The target is an acyl carrier protein from Acholeplasmataceae.

Target sequence: MIFEKIKDLIATQLSLDTSTITLDTRFKEDLGLDSLDALELVMEAEKTFQINISDATLQNFKTVQDIVFYITKNTS

Starting nanobody, numbered sequentially along the chain: QVQLVESGGGLVQAGGSLRLSCAVSGRTSSVLAVGWFRQAPGKEREFVATITWSTDFALYADSVKGRFTISRDTAKNMVFLQMNSLKIEDTALYYCAVDTNPDSVRYDLASNYDYWGQGTQVTVSS

Modelled complex:
Amino acid sequence: MIFEKIKDLIATQLSLDTSTITLDTRFKEDLGLDSLDALELVMEAEKTFQINISDATLQNFKTVQDIVFYITKNTS
Amino acid sequence: QVQLVESGGGLVQAGGSLRLSCAVSGRTSSVLAVGWFRQAPGKEREFVATITWSTDFALYADSVKGRFTISRDTAKNMVFLQMNSLKIEDTALYYCAVDTNPDSVRYDLASNYDYWGQGTQVTVSS
């Protein structure tokens, strides 16, 4: 459920087909995200899930499953 | 303070199954995720599986995908690892571990888990 929401968010923000996004997808290597793209994605995730993601935490996300794990463990 | 006690280990033939249990006690309101790690003699501890406590989201090491299933029972404060199609290379001391840190990101790093059990031995024979 949360993975599907994150997949849709990434697809919308980056204008990608949702079918190209998996849990193993790497933000930098597979999607080519630069710093501005990453910040915009994080801002939208913060709004969508009503959470706060620090800049330090952002730097640690490498794959889609990293952000899914982070969000799901912090969601009640 | 979170305490963890593993059980269910033992000797099993290759191709067989075991179910490990992890009883979680103490300050359980702080638990965000519970993972399983394993360590074979002379090797480093390696990630096996983890599950988010409130939201039931599971992740697995590639070496166990399709064979192992992690689950949790929040009413009983238990986490389980169902291990099927066991291989000799699955032989290890299995630990459960708890992540209580909202800021940690890496689900597969032992250093991101704050509390650990004593381990339960799984031995797979040919």
């Amino acid at each position: 459920m949360i993975f599907e929401k994150i997949k849709d968010l990434i697809a919308t923000q980056l204008s990608l087909d949702t079918s190209t996004i998996t849990l193993d997808t790497r933000f930098k290597e597979d999607l080519g995200l630069d710093s501005l793209d990453a910040l915009e994605l994080v801002m939208e995730a913060e709004k969508t899930f009503q959470i706060n993601i620090s800049d330090a935490t952002l730097q640690n996300f490498k794959t889609v499953q990293d952000i899914v794990f982070y969000i799901t463990k912090n969601t009640s | 303070q979170v305490q963890l006690v593993e059980s269910g280990g033992g000797l099993v033939q290759a191709g067989g199954s075991l179910r490990l249990s992890c009883a979680v006690s103490g300050r359980t309101s702080s638990v965000l995720a519970v993972g399983w790690f394993r360590q074979a003699p002379g090797k480093e501890r390696e990630f096996v599986a983890t599950i988010t406590w409130s939201t039931d989201f599971a992740l697995y090491a590639d070496s166990v995908k399709g064979r192992f299933t992690i689950s949790r029972d929040t009413a009983k404060n238990m986490v389980f690892l169902q291990m099927n199609s066991l291989k000799i290379e699955d032989t290890a001391l299995y630990y459960c571990a708890v992540d209580t840190n909202p800021d940690s990101v890496r689900y597969d790093l032992a250093s991101n888990y704050d509390y650990w059990g004593q381990g339960t031995q799984v031995t797979v024979s040919s």

All structures and binding effects here are computed, and it would take experiments to confirm them.

## Candidate 1: Asn101

Changing Asn101 to Asp gives a binder predicted to bind about as strongly as the starting nanobody, which remains the working design. Both versions of this CDR3 residue hydrogen-bond to the target's Lys73 through their backbone. A main-chain bond can survive a side-chain swap, which probably explains why the added charge matters so little.

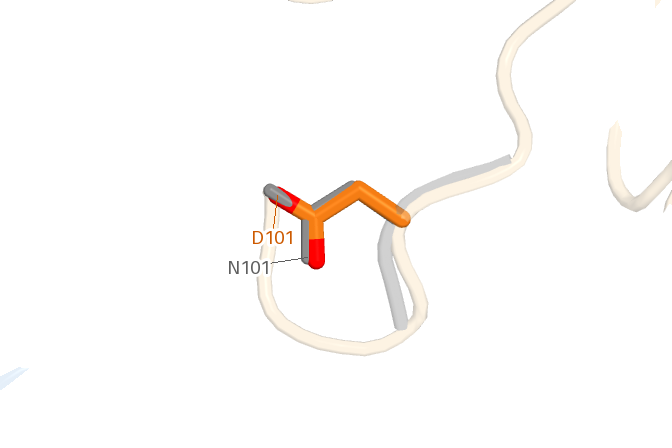
Asn101 to Asp, with the old side chain gray and the new one orange; target residues, blue in close-ups, are too distant to appear here. Each close-up shows one of several predicted models, with close polar atoms joined by dashes; the text goes by what most predictions agree on, which may be fewer bonds.

## Candidate 2: Leu32

The computed effect of Leu32 to Ala is unfavorable for binding. Alanine still touches the target's Lys73 from CDR1, but presumably covers less of its long aliphatic stem. The binder's CDR2 also adjusts: Thr52 and Thr55 lose contact with target Lys73 and Thr75, respectively, while Ser54 gains a hydrogen bond to the Thr75 backbone.

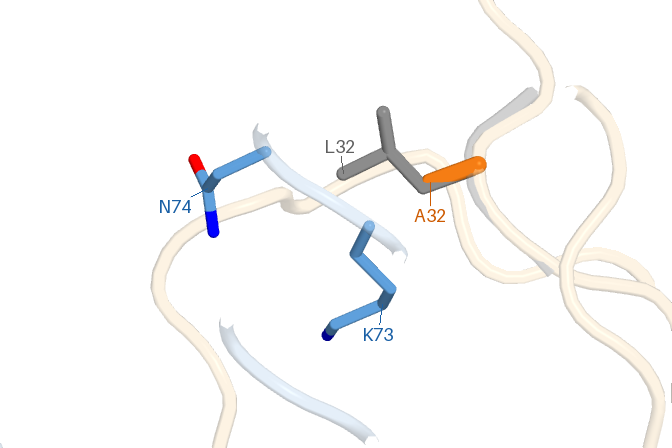
Leu32 to Ala, beside target Lys73 and Asn74.

## Candidate 3: Phe57

Phe57 to Tyr is predicted to be a roughly neutral change, and it is not kept. In CDR2, the phenylalanine lies against target Leu23, Val68, Phe69 and Thr72. Tyrosine retains only Val68 and Thr72, and the binder's Thr50 also parts from Phe69. An aromatic ring over part of this patch may be enough.

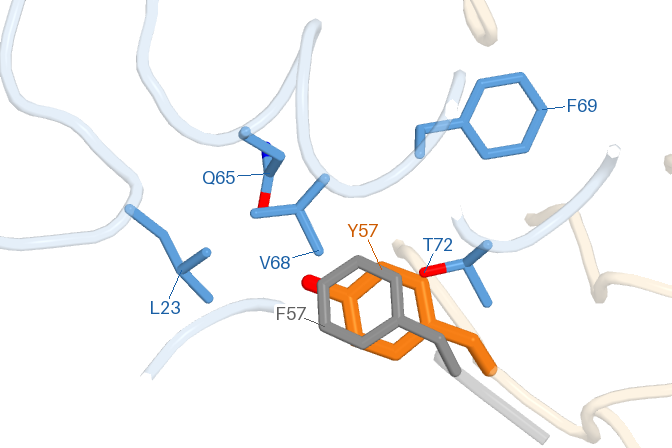
Phe57 to Tyr, among target Leu23, Gln65, Val68, Phe69 and Thr72.

## Candidate 4: Leu32 and Ala33

With Leu32 to Glu and Ala33 to Phe, predicted engagement with the target fades sharply. In the working design, these CDR1 neighbors meet target Lys73 and Phe69, respectively. The variant cannot be placed reliably, so its contacts are unknown. Crowding at position 33 is plausible, as is a cost for replacing leucine with a charge, but the effects cannot be separated.

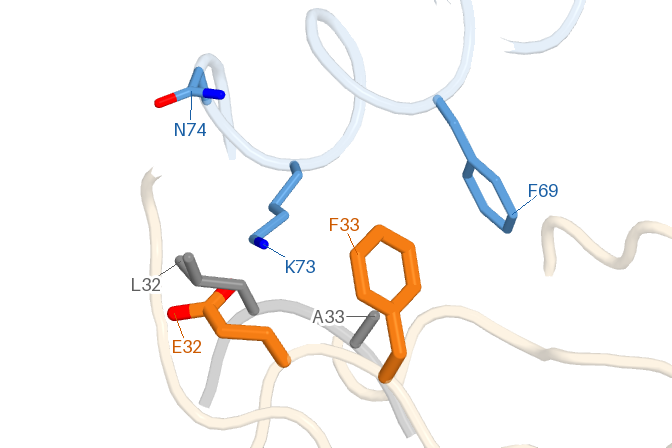
Leu32 to Glu and Ala33 to Phe, with target Phe69, Lys73 and Asn74.

## Candidate 5: Thr52 and Ser104

Thr52 to Tyr with Ser104 to Gln is expected to bind far more loosely than the working design. Thr52 in CDR2 nestles among target Phe69, Thr72 and Lys73, while Ser104 in CDR3 hydrogen-bonds to that lysine through both backbone and side chain. No dependable bound arrangement emerges for the variant. Either larger replacement could overfill the space around the lysine.

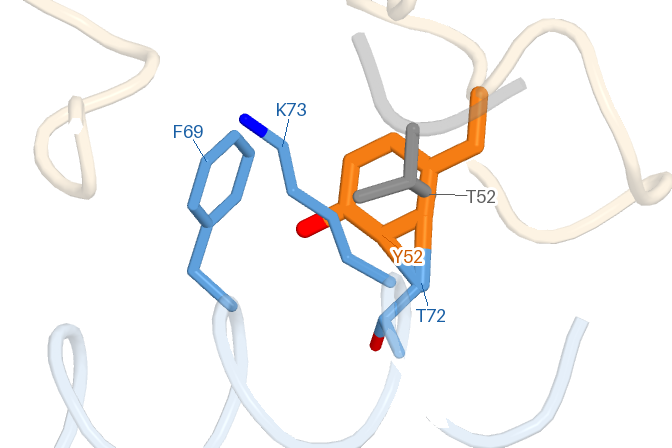
Thr52 to Tyr, near target Phe69, Thr72 and Lys73.

## Candidate 6: Leu32 and Arg106

Against the working design, the variant with Leu32 to Ile and Arg106 to Trp is predicted to be the weaker binder. Isoleucine moves the branch point of a side chain that rests on target Lys73, and tryptophan removes CDR3's salt bridge to target Asp66. The variant's placement is uncertain, and neither change can be blamed alone.

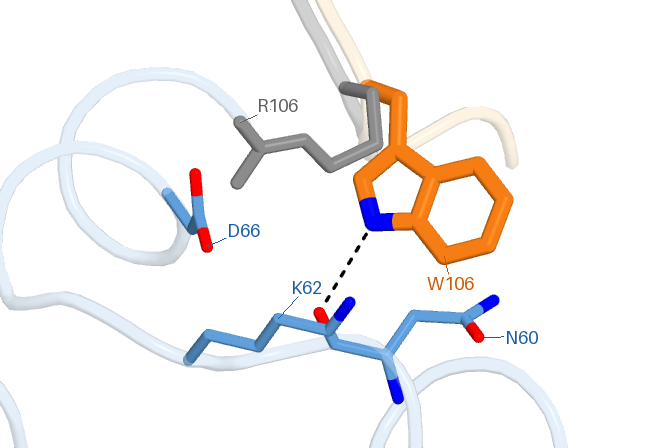
Arg106 to Trp, with target Asn60, Lys62 and Asp66.

## Candidate 7: Tyr107

Changing Tyr107 to Arg gives a binder computed to bind more weakly than the working design. This CDR3 tyrosine leans on target Gln65 and Phe69 and hydrogen-bonds to the glutamine. There is no trustworthy model of the arginine's contacts, but a flexible, charged chain may be a poor substitute for a ring beside Phe69.

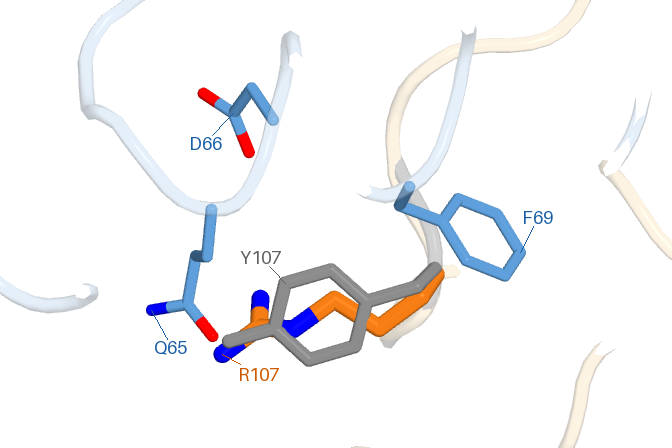
Tyr107 to Arg, near target Gln65, Asp66 and Phe69.

## Candidate 8: Ala33

The predicted effect of Ala33 to Trp is strongly unfavorable. Alanine's methyl group already reaches the target's Phe69, suggesting little room for an indole, and the variant finds no convincing position on the target. Here bulk at position 33 is tested alone, which strengthens the case for crowding.

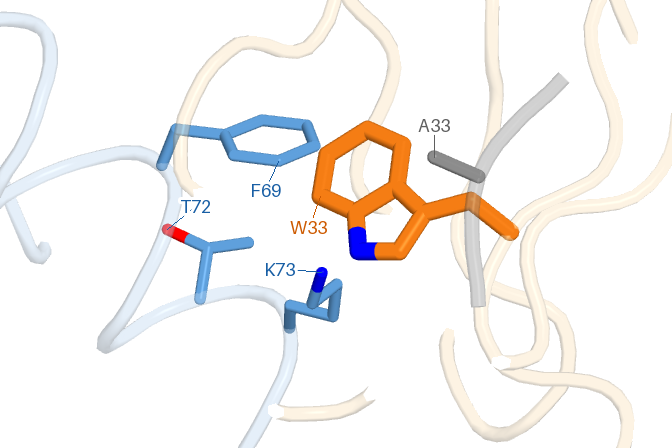
Ala33 to Trp, with target Phe69, Thr72 and Lys73.

## Candidate 9: Val105 and Tyr113

Val105 to Ser with Tyr113 to Met, both in CDR3, is computed to be about neutral and is not carried forward. Valine contacts target Asn60, Phe61, Asp66 and Tyr70; serine instead touches Thr57 and Phe61 and hydrogen-bonds to Asn60. Tyr113 only grazes target Phe69, and methionine makes no lasting contact.

Elsewhere, the binder's Ala33 reaches target Lys73 and its Asp103 backbone bonds to target Thr57, while its Arg106 loses the salt bridge. Gains and losses may roughly cancel.

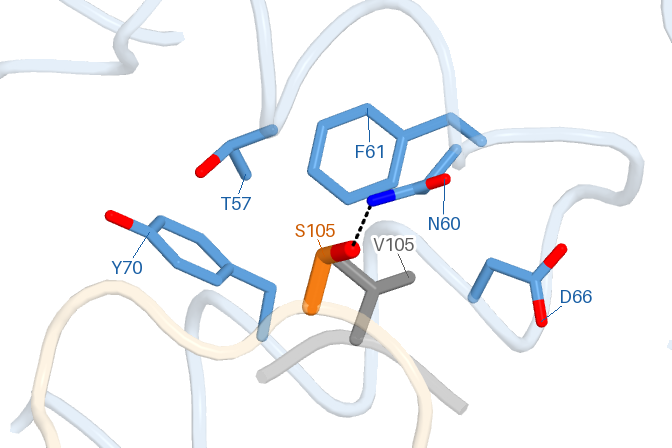
Val105 to Ser, among target Thr57, Asn60, Phe61, Asp66 and Tyr70.

## Candidate 10: Arg106

With Arg106 to Asn, predicted engagement strengthens, and this becomes the working design. The salt bridge to target Asp66 disappears, and asparagine merely brushes target Asn60, so the contacts do not explain the gain. Possibly the ion pair never repays the cost of desolvating and ordering an arginine.

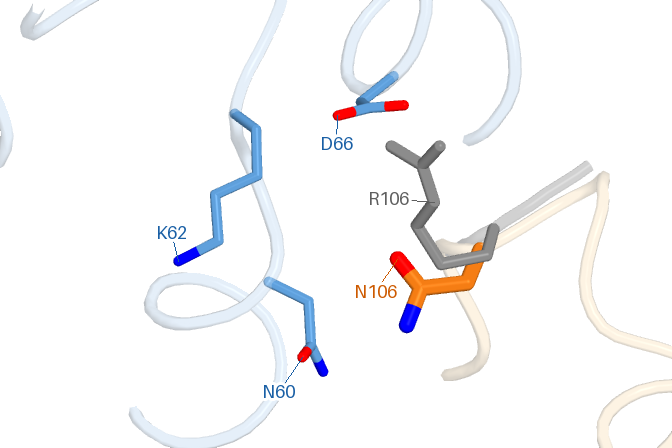
Arg106 to Asn, beside target Asn60, Lys62 and Asp66.

## Candidate 11: Ala33 and Ser104

Ala33 to Ile with Ser104 to Asp is modelled as binding much more loosely than the working design. Isoleucine keeps target Phe69 and adds Lys73, while aspartate preserves the backbone bond to Lys73 but loses serine's side-chain bond. The binder's Val105 gains target Tyr70, and its Tyr107 stops resting against target Gln65. Crowding or the missing hydroxyl could be responsible; notably, an acid beside the lysine yields no new salt bridge.

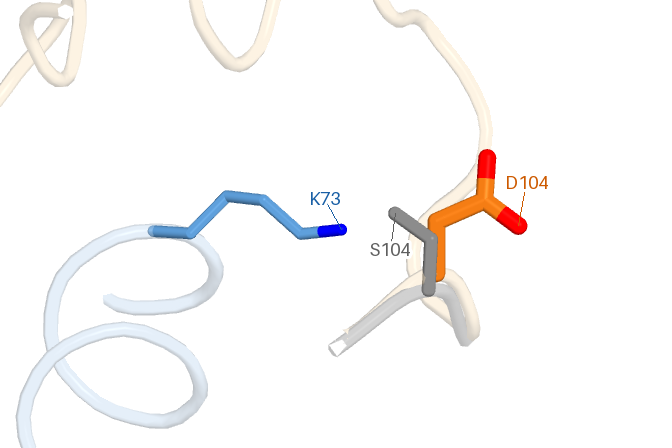
Ser104 to Asp, next to target Lys73.

## Candidate 12: Leu32 and Phe57

Compared with the working design, the variant with Leu32 to Met and Phe57 to Arg is expected to be much the weaker binder. Its bound geometry is unresolved. Arginine would bring a charge to the largely nonpolar patch around target Leu23 and Val68, a plausible penalty, although methionine beside target Lys73 may also contribute.

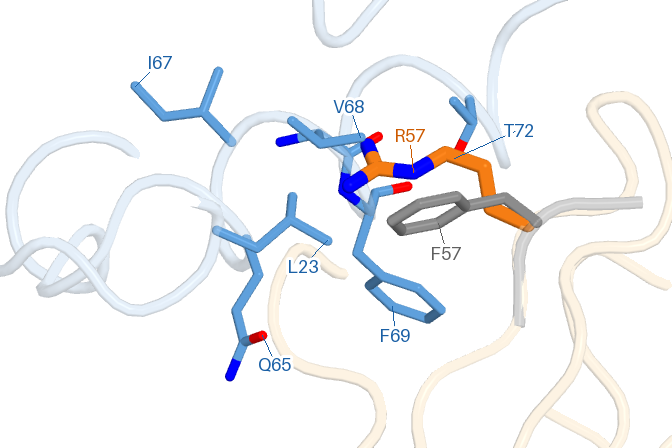
Phe57 to Arg, overlaid on the earlier design's pose, with target Leu23, Val68, Phe69 and Thr72 among the residues drawn.

## Candidate 13: Thr52 and Ser54

Changing Thr52 to Leu and Ser54 to Arg gives weaker predicted binding. Both CDR2 positions keep their target partners: Phe69, Thr72 and Lys73 for the first, Ser76 for the second. However, the binder's Thr55 loses its hydrogen bond and packing with target Thr72, and its Thr50 leaves Phe69. New contacts from binder Val105 to target Tyr70 and from binder Asn106 to the target's Asn60 backbone apparently do not compensate.

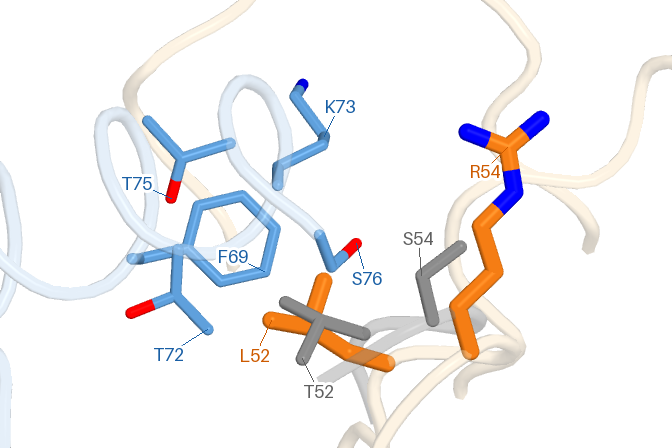
Thr52 to Leu and Ser54 to Arg, with target Phe69, Thr72, Lys73, Thr75 and Ser76.

## Candidate 14: Tyr107

The computed effect of Tyr107 to His is favorable, and the change joins Asn106 in the working design. Histidine stays against target Phe69 but gives up tyrosine's contacts with target Gln65, and the binder's Thr50 loses Phe69. These losses do not account for the improvement. Taken with the arginine result, it suggests that a ring matters more here than the hydrogen bond.

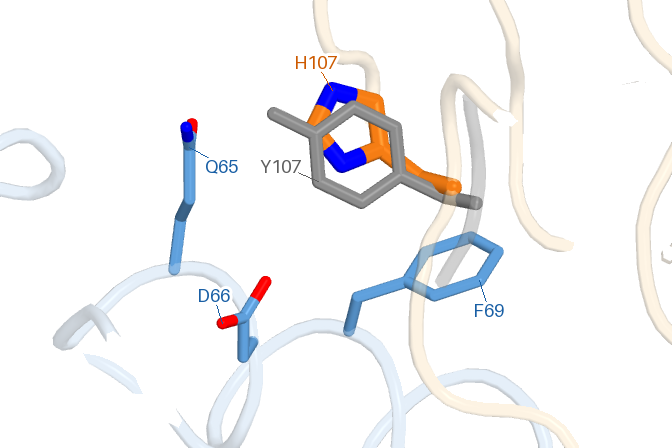
Tyr107 to His, near target Gln65, Asp66 and Phe69.

## Candidate 15: Pro102 and Asn106

Pro102 to Ser with Asn106 to Tyr is predicted to make a better binder, and both CDR3 changes are kept. Serine preserves proline's backbone hydrogen bond to target Asn74. Where asparagine hardly reaches target Asn60, tyrosine bonds to its backbone and lies against both Asn60 and Asp66. Meanwhile the binder's Phe57 loses target Phe69. The tyrosine's fuller contact is an attractive explanation, but replacing proline may also relax the loop.

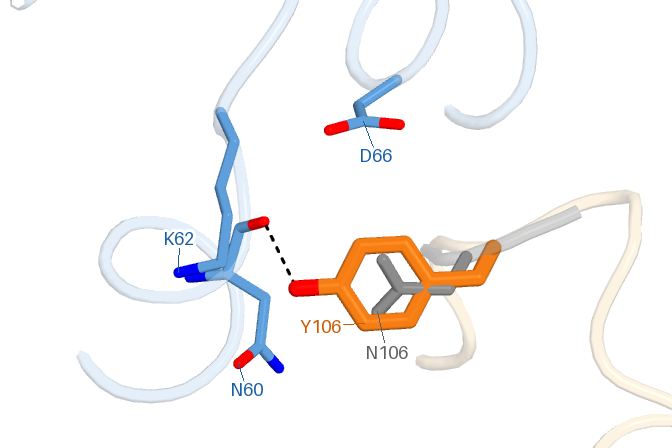
Asn106 to Tyr, beside target Asn60, Lys62 and Asp66.

## Candidate 16: Thr52 and Asp99

With Thr52 to Ser and Asp99 to Glu, modelled engagement weakens. Glutamate maintains CDR3's salt bridge to target Lys73 and adds packing there. Serine keeps target Thr72 and bonds to its backbone, but lets go of Phe69 and Lys73.

The binder's Ser54 gains bonds to the backbone of target Thr72 and Thr75, while its Thr55 loses the Thr72 bond and the Thr75 contact. Extra hydrogen bonds may not replace threonine's methyl group, though the longer acid could also carry a cost.

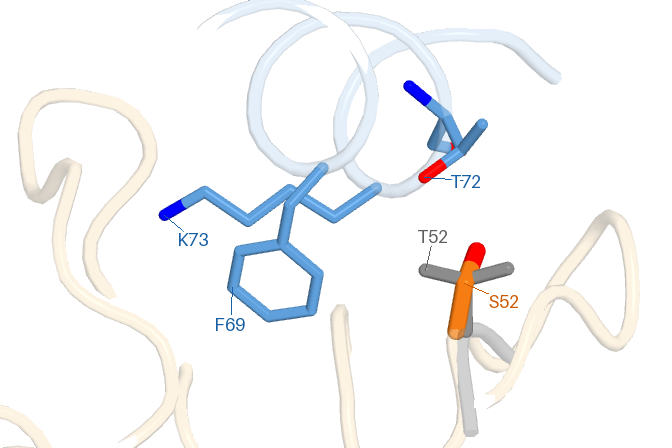
Thr52 to Ser, with target Phe69, Thr72 and Lys73.

## Candidate 17: Phe57 and Tyr106

Phe57 to Leu with Tyr106 to Gly is expected to bind more loosely than the working design. Leucine holds target Thr72 but no longer reaches Leu23 or Val68. Glycine forfeits tyrosine's hold on target Asn60 and only skims Asp66 and Phe69. Both changes remove an aromatic surface, and either could explain the decline.

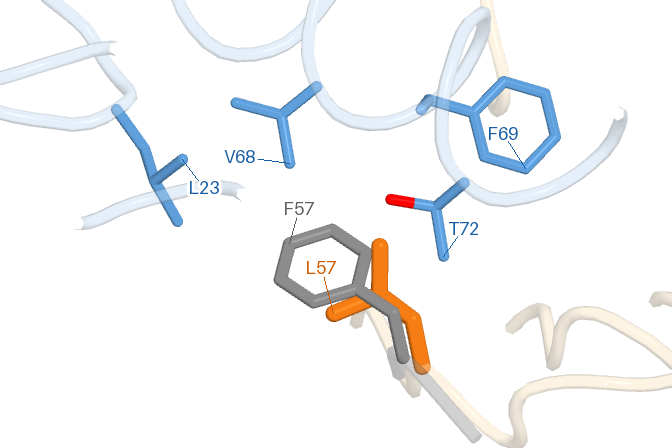
Phe57 to Leu, near target Leu23, Val68, Phe69 and Thr72.

## The final design and what the target wants

The best design overall is candidate 15, predicted to bind far better than the start. It carries Pro102 to Ser, Arg106 to Tyr (by way of Asn) and Tyr107 to His, and its interface is modelled with confidence.

Final sequence: QVQLVESGGGLVQAGGSLRLSCAVSGRTSSVLAVGWFRQAPGKEREFVATITWSTDFALYADSVKGRFTISRDTAKNMVFLQMNSLKIEDTALYYCAVDTNSDSVYHDLASNYDYWGQGTQVTVSS

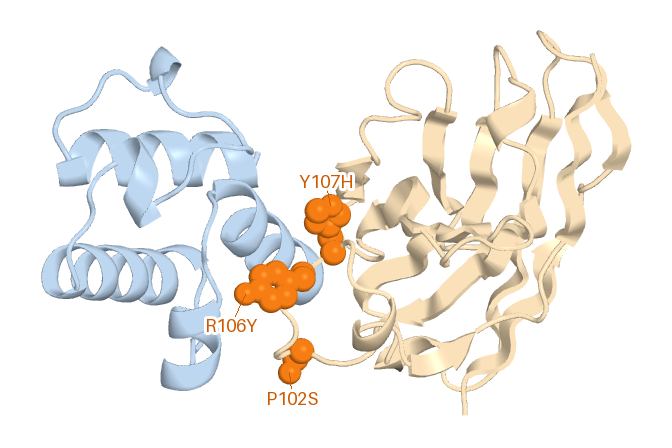
The final complex, with the target pale blue, the binder pale orange and the side chains that differ from the start as orange spheres.

The predictions favor a binder that fits closely around the target helix bearing Phe69, Thr72 and Lys73. The lysine receives a salt bridge from binder Asp99, hydrogen bonds from Ser104 and the backbone of position 101, and nonpolar cover from Leu32 and Thr52. Target Phe69 is enclosed by binder Ala33, Thr52, Leu59 and His107, while binder Thr55 bonds to the Thr72 backbone.

At the center, the favored binder side chains are leucine at 32 and small ones nearby: alanine at 33, threonine at 52 and serine at 104, although the last two are varied only in paired changes. Around them the predictions favor rings: phenylalanine or tyrosine at 57 over target Val68, histidine at 107 against Phe69 and, in the final model, Gln65, and tyrosine at 106 against Asn60 and Asp66, tested together with serine at 102. A salt bridge to target Asp66 appears dispensable.

The clearest things the predictions advise against are bulk at binder position 33, trimming Leu32 to alanine and arginine at 107. Paired changes also warn, less directly, against resizing Thr52, replacing Ser104 and removing the ring at 57.